The target is a bacterial thiamine-phosphate synthase.

Target sequence: MIYRKNFDLSIYFIADSSVCAGRAIEDVVTAAVKGGATMVQLRNKVCTRDIVADEARRVQSVLADSKVAFIINDHVELAAEIGADGVHIGQEDLSVKEARSIIGADAILGLTAFTRTHYDALDPDMIDYVGTGPFHATLTKPDKPVLGADGFAQLAKSSPVPVVGIGGITPENAGDVIAAGAQGVAMMRAVSEASDPQGAARNFVKAVEGAR

Starting minibinder: SELADEIREEIEEVLRRPLVTDKDRQDLEQMLASLKDGDYGFIVDDLVAVAAKLDREEAAAAAQ

Every structure and binding effect here is computed from modelled complexes, not measured.

In the L3F+V44Y variant, the binder's predicted hold on the target is about unchanged. In the binder's first helix, F3 keeps the leucine's contacts with target F114 and V146 and adds P134, which binder Y40 gives up. In the third helix, Y44 lies against target T138, as the valine did, and adds a hydrogen bond to the A137 backbone. Gains and losses may cancel, and the starting design remains the current lead.

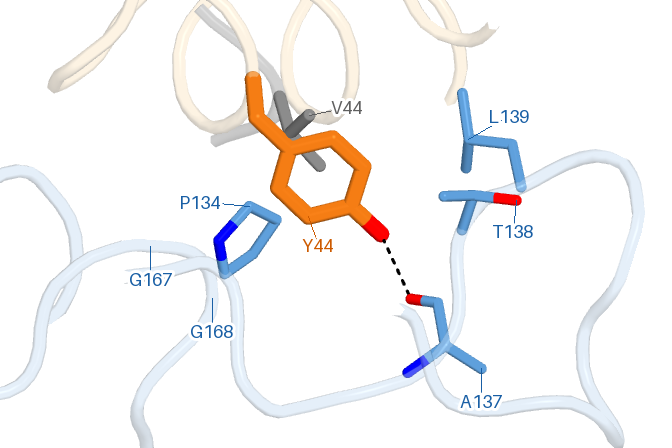
Here is V44Y near target A137 and T138, with the old side chain gray, the new one orange and target residues blue. These views use one predicted model apiece and draw its polar contacts as dashes; some don't hold up in repeat predictions, and the text doesn't count them.

Variant E10D has a computed affinity similar to the current lead's. Binder E10, in the first helix, hydrogen-bonds to target T138 and T140 and to the backbone of L139 and T140. The shorter aspartate keeps those bonds, so either acid seems to suit this loop. We keep E10.

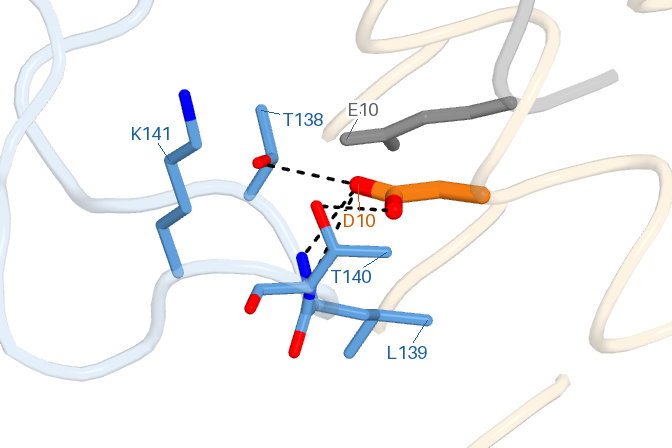
E10D is shown beside target T138, L139 and T140.

If E6D is engineered into this binder, the target is expected to find it much the same partner. Either acid at this first-helix position forms a salt bridge with target K141, whose flexible side chain can probably absorb the difference in length. The mutation is set aside.

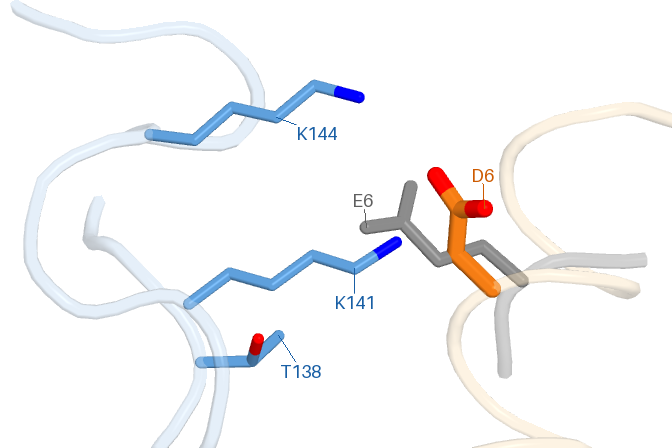
E6D appears with target T138, K141 and K144.

Checked in silico, L47R looks like a downgrade. Binder L47, in the third helix, rests against target L139, and with arginine there the binder has no reliable modelled placement. A charged group is plausibly a poor match for that greasy neighbour, so L47 stays.

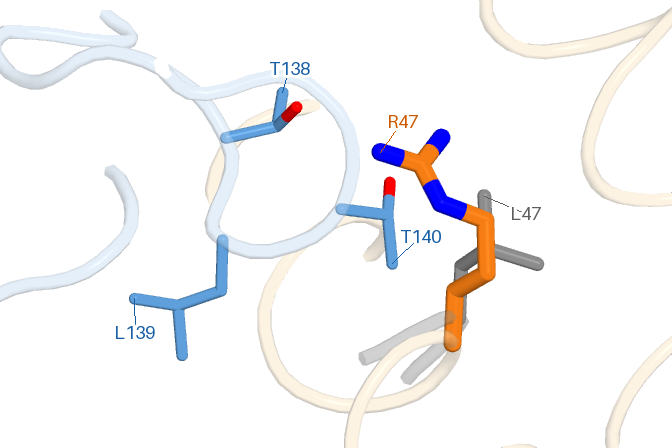
This view shows L47R with target T138, L139 and T140.

With E10A+D39N+G41A, the binder's predicted hold is weaker. Alanine cannot make E10's side-chain hydrogen bonds, asparagine removes the charge that paired binder loop residue D39 with target K45, and A41 adds a methyl where the third helix skims target P134 and I166. The new complex is too uncertain to show which mutation matters, and none is kept.

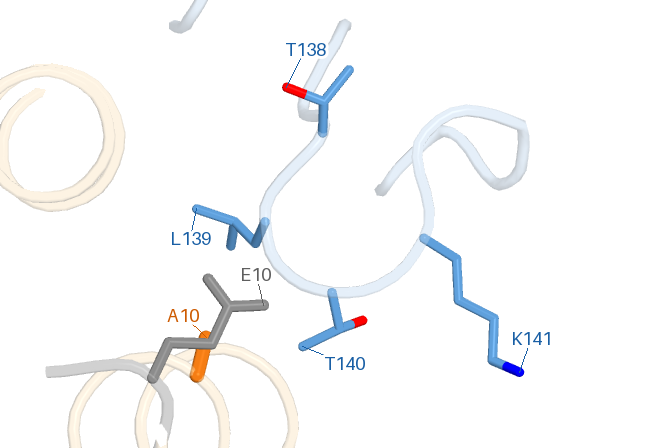
E10A is drawn with target T138, L139 and T140.

Variant A49Y has a higher computed affinity than the current lead. Alanine at this third-helix position touches only target R189, while tyrosine spreads across R189, A190 and E193. The ring probably helps by covering more of that target helix. Elsewhere, binder D27 and D39 gain salt bridges to target R189 and R43, respectively. We carry A49Y forward.

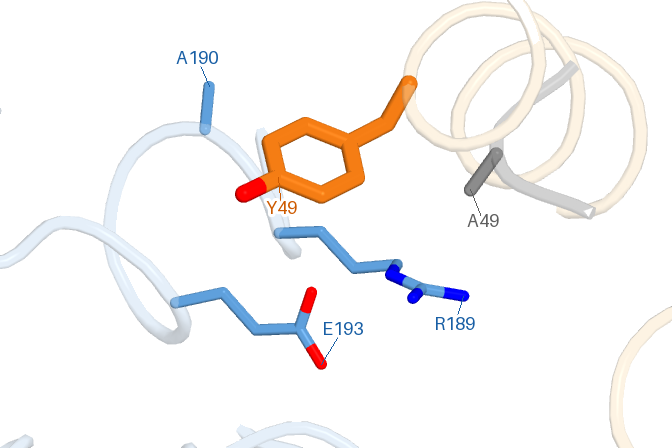
A49Y is shown against target R189, A190 and E193.

Engineer in F42D, and the target is predicted to find a looser partner. Binder F42, in the third helix, nestles among target I14, R43 and I166. Aspartate makes a salt bridge with R43 but loses both isoleucines, which suggests that filling this partly hydrophobic site is worth more than a charge pair. The current lead stands.

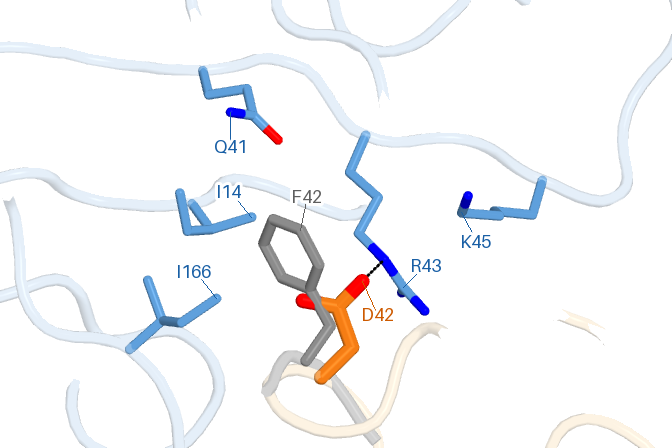
F42D appears among target I14, R43 and I166.

In silico, L3M+D37E+L47P looks like a large downgrade. In the current lead, binder L3 touches target V146, second-helix D37 pairs with target K45, and binder L47 meets target L139. The variant cannot be placed with confidence. Proline inside the third helix is the natural suspect, since it interrupts backbone hydrogen bonding, but it is not tested alone. We drop this variant.

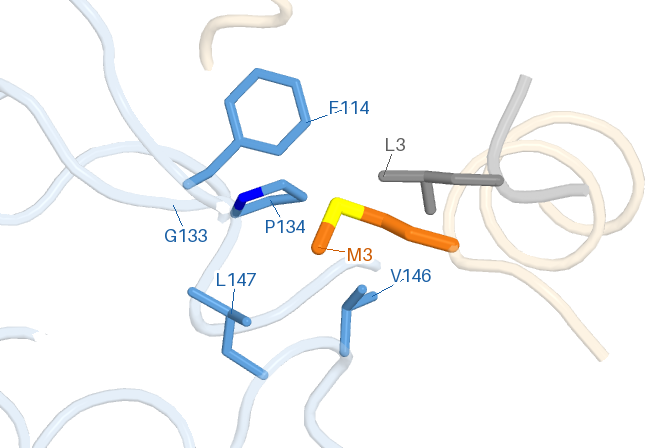
Here is L3M near target F114, V146 and L147.

In the D46S variant, the binder's modelled hold is stronger. Binder D46, in the third helix, leans on target M188 and R189 and forms a salt bridge with the arginine, whereas serine only grazes them. Meanwhile, binder D45 gains a hydrogen bond to the target R189 backbone, and binder V44 reaches target A137. Perhaps a smaller, neutral residue lets its neighbours settle in, outweighing the lost salt bridge. D46S joins the current lead.

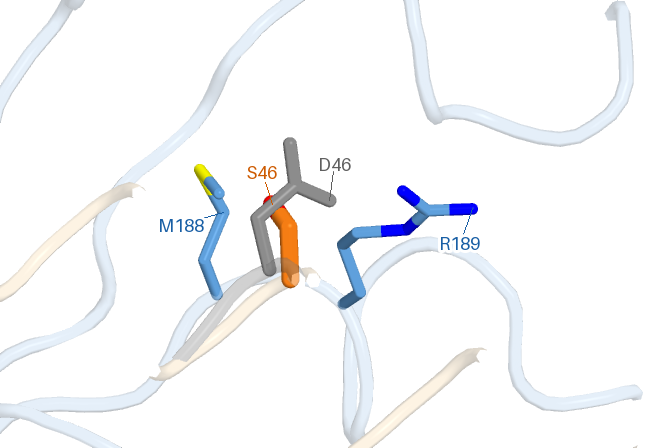
D46S is shown beside target M188 and R189.

For variant E6Q+F42Y, predicted affinity is higher than the current lead's. Binder E6, which by now only brushes target V146, becomes a glutamine that hydrogen-bonds to the target K144 backbone. Binder Y42 keeps the ring's contacts with target I14, R43 and I166 and adds a hydrogen bond to target Q41. Either new bond could contribute, and both mutations go forward.

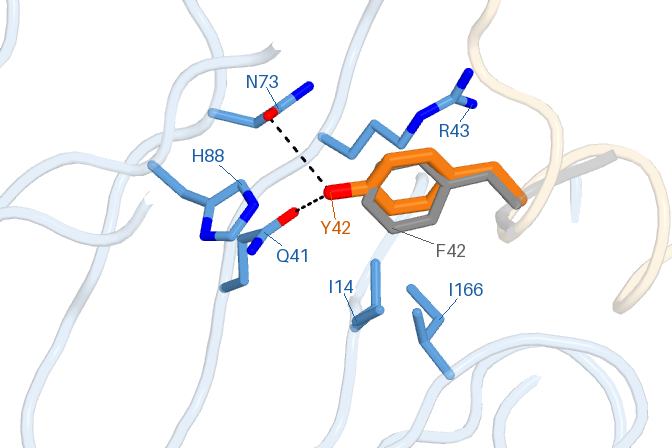
F42Y is drawn with target I14, Q41, R43 and I166.

If G41A is built in alone, the target should find an essentially unchanged partner, by prediction. The methyl turns glycine's glancing approach to target P134 and I166 into real contact, without a clear benefit, so we keep G41. This hints that the earlier E10A+D39N+G41A loss owed more to the other mutations, though the background has since changed.

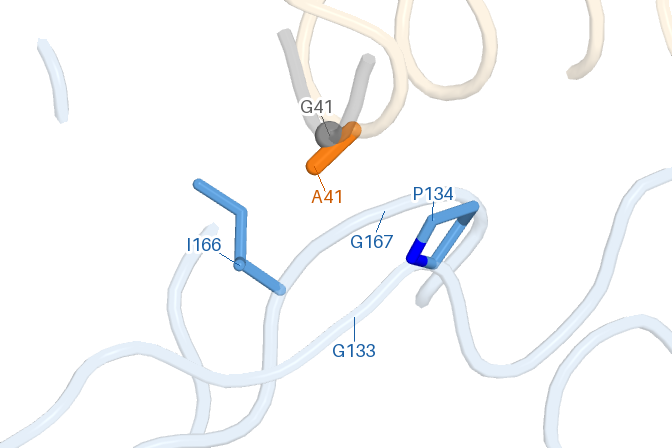
G41A appears near target P134, I166 and G167.

Checked in silico, V14M looks like a wash. Binder V14, in the first helix, has no lasting contact with the target, and the longer methionine only just reaches target L139. The position seems too peripheral for this swap to matter, and valine stays.

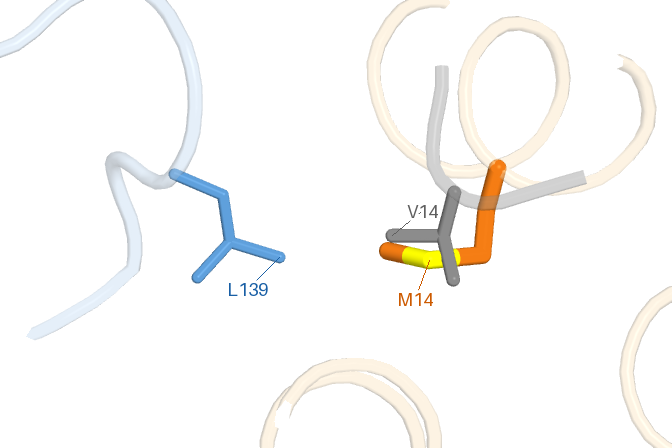
This view shows V14M and target L139.

In the L3M+E13R+E57A variant, the binder's predicted hold is stronger. Binder M3 keeps the leucine's contacts with target F114 and V146 and extends to L147, as suits a flexible, nonpolar chain. In the first helix, R13 loses the glutamate's faint touch on target T140, and third-helix position 57 makes no steady contact before or after. Methionine offers the visible explanation, but the other mutations make the binder less negative and may also matter. All three are carried forward.

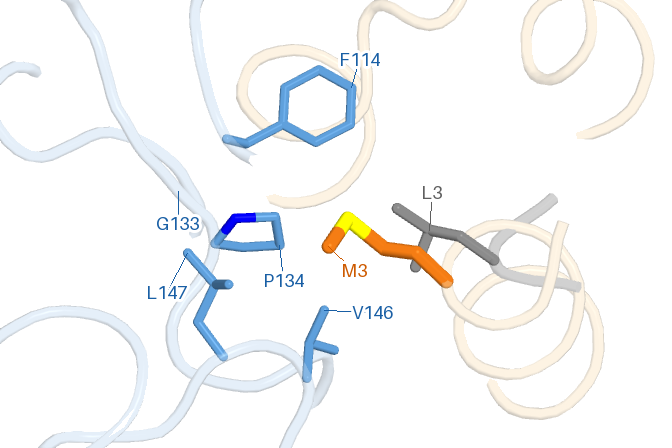
L3M is shown with target F114, P134, V146 and L147.

Variant E2K+E10D+D45A has a far lower computed affinity than the current lead. Binder position 2 stays clear of the target, and D10 touches target T138 and L139, hydrogen-bonding to T138, where E10 lay against A137 and T138. In the third helix, A45 loses the aspartate's hydrogen bonds to the target M188 and R189 backbone and scarcely meets G167 and G168. Since E10D was tolerated earlier, D45A is the likeliest cause. Nothing is kept.

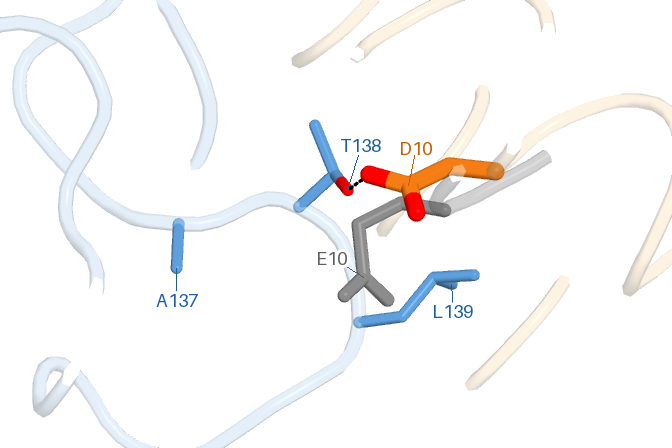
E10D is drawn beside target A137, T138 and L139.

If D45T+Y49F is engineered in, the target is expected to find a much looser partner. Binder T45 still touches target M188, but its hydrogen bond goes to the backbone of G167 instead of M188 and R189. Binder F49 keeps the ring contacts with target R189 and E193, while binder S46 loses its bond to R189. The contacts point toward position 45, without clearing Y49F. The current lead stands.

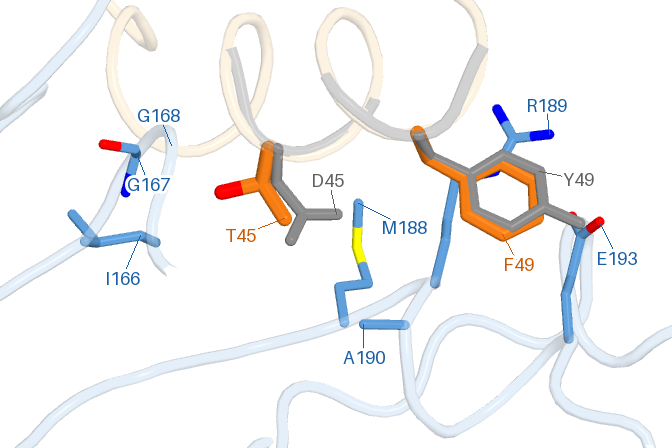
D45T+Y49F appears with target G167, M188, R189 and E193.

In silico, I7R+E10K looks like a severe downgrade. In the binder's first helix, I7 sits at the fringe of target P134, A137 and V146, and E10 rests on target A137 and T138. No dependable arrangement emerges for the variant, so we can only infer that long, positive side chains fit poorly beside this lysine-bearing target loop. Neither is adopted.

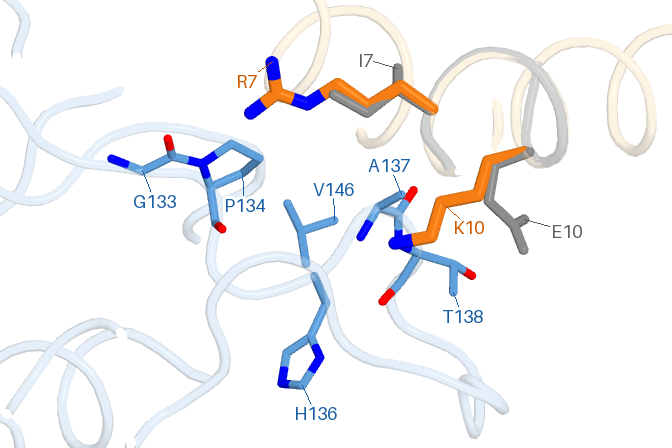
I7R+E10K is laid onto the earlier design's pose, near target P134, A137, T138 and V146.

With Y40L+L47F, the binder's modelled hold is far weaker. In the third helix, L40 keeps the tyrosine's contact with target F114 and adds P134, while position 47 hardly reaches target A137 either way. Those local contacts do not explain the drop. Elsewhere, binder E10 loses target A137 and T138, and binder S46 loses its bond to target R189, so the binder may have shifted. We keep Y40 and L47.

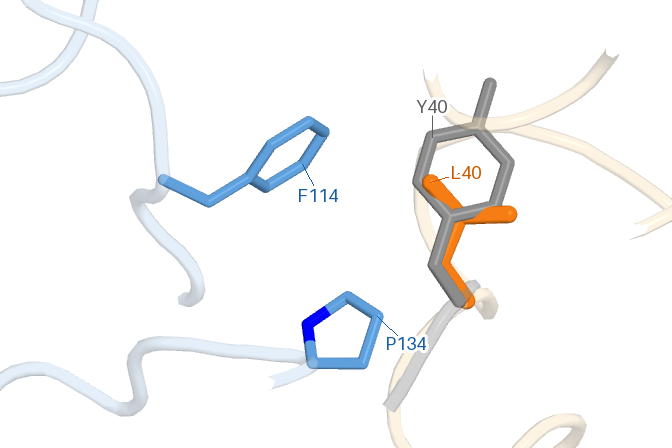
Y40L is shown against target F114 and P134.

Variant D45S has a lower predicted affinity than the current lead. Serine merely skirts target G167, G168 and M188, the aspartate's backbone hydrogen bonds disappear, and binder S46 again lets go of target R189. This mutation isolates position 45 and suggests that a hydroxyl cannot replace the carboxylate, in keeping with the threonine variant. D45 stays.

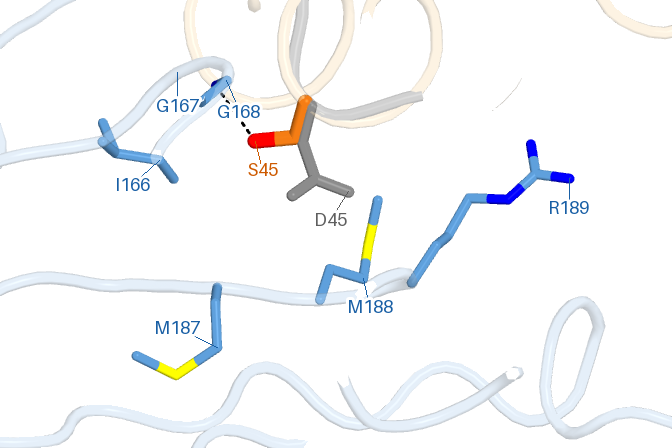
D45S is drawn with target G167, G168, M188 and R189.

The best design overall is therefore L3M+E6Q+E13R+F42Y+D46S+A49Y+E57A. It is predicted to bind far better than the start, and its interface is modelled with confidence.

Final sequence: SEMADQIREEIERVLRRPLVTDKDRQDLEQMLASLKDGDYGYIVDSLVYVAAKLDRAEAAAAAQ

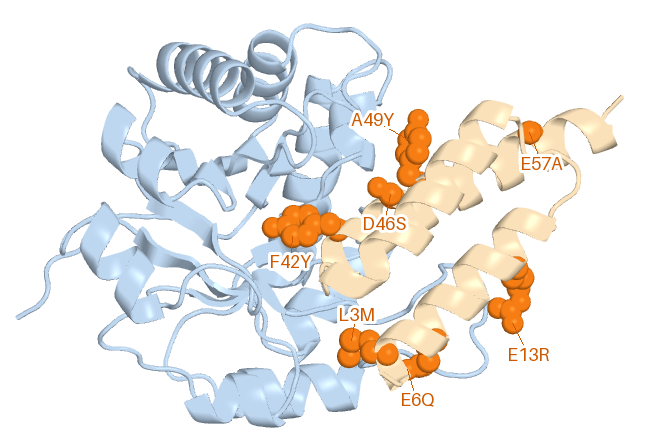
The whole final complex shows the target in pale blue and the binder in pale orange, with side chains that differ from the start as orange spheres.

So what does this target want? The predictions favor an interface carried mainly by the binder's third helix. They favor an aromatic ring at position 42, among target I14, R43 and I166, where tyrosine can also bond to target Q41. They favor aspartate at 45, facing the target M188 and R189 backbone, a small serine at 46, and tyrosine at 49 across target R189 and E193. Binder Y40, V44 and V48 supply nonpolar contact around them.

In the first helix, the favored design has a hydrophobic methionine at 3 against target F114, V146 and L147, a glutamine at 6 bonding to the target backbone, and an acid at 10, although M3 and Q6 arrive only alongside other mutations. Binder D27 pairs with target R189, and binder D39 with target R43 and K45.

The predictions argue against trading the ring at 42 for an acid, giving up the carboxylate at 45, or putting arginine at 47. Less directly, combined mutations warn against proline in the third helix, removing the acid at 10, and pairing Y40L with L47F.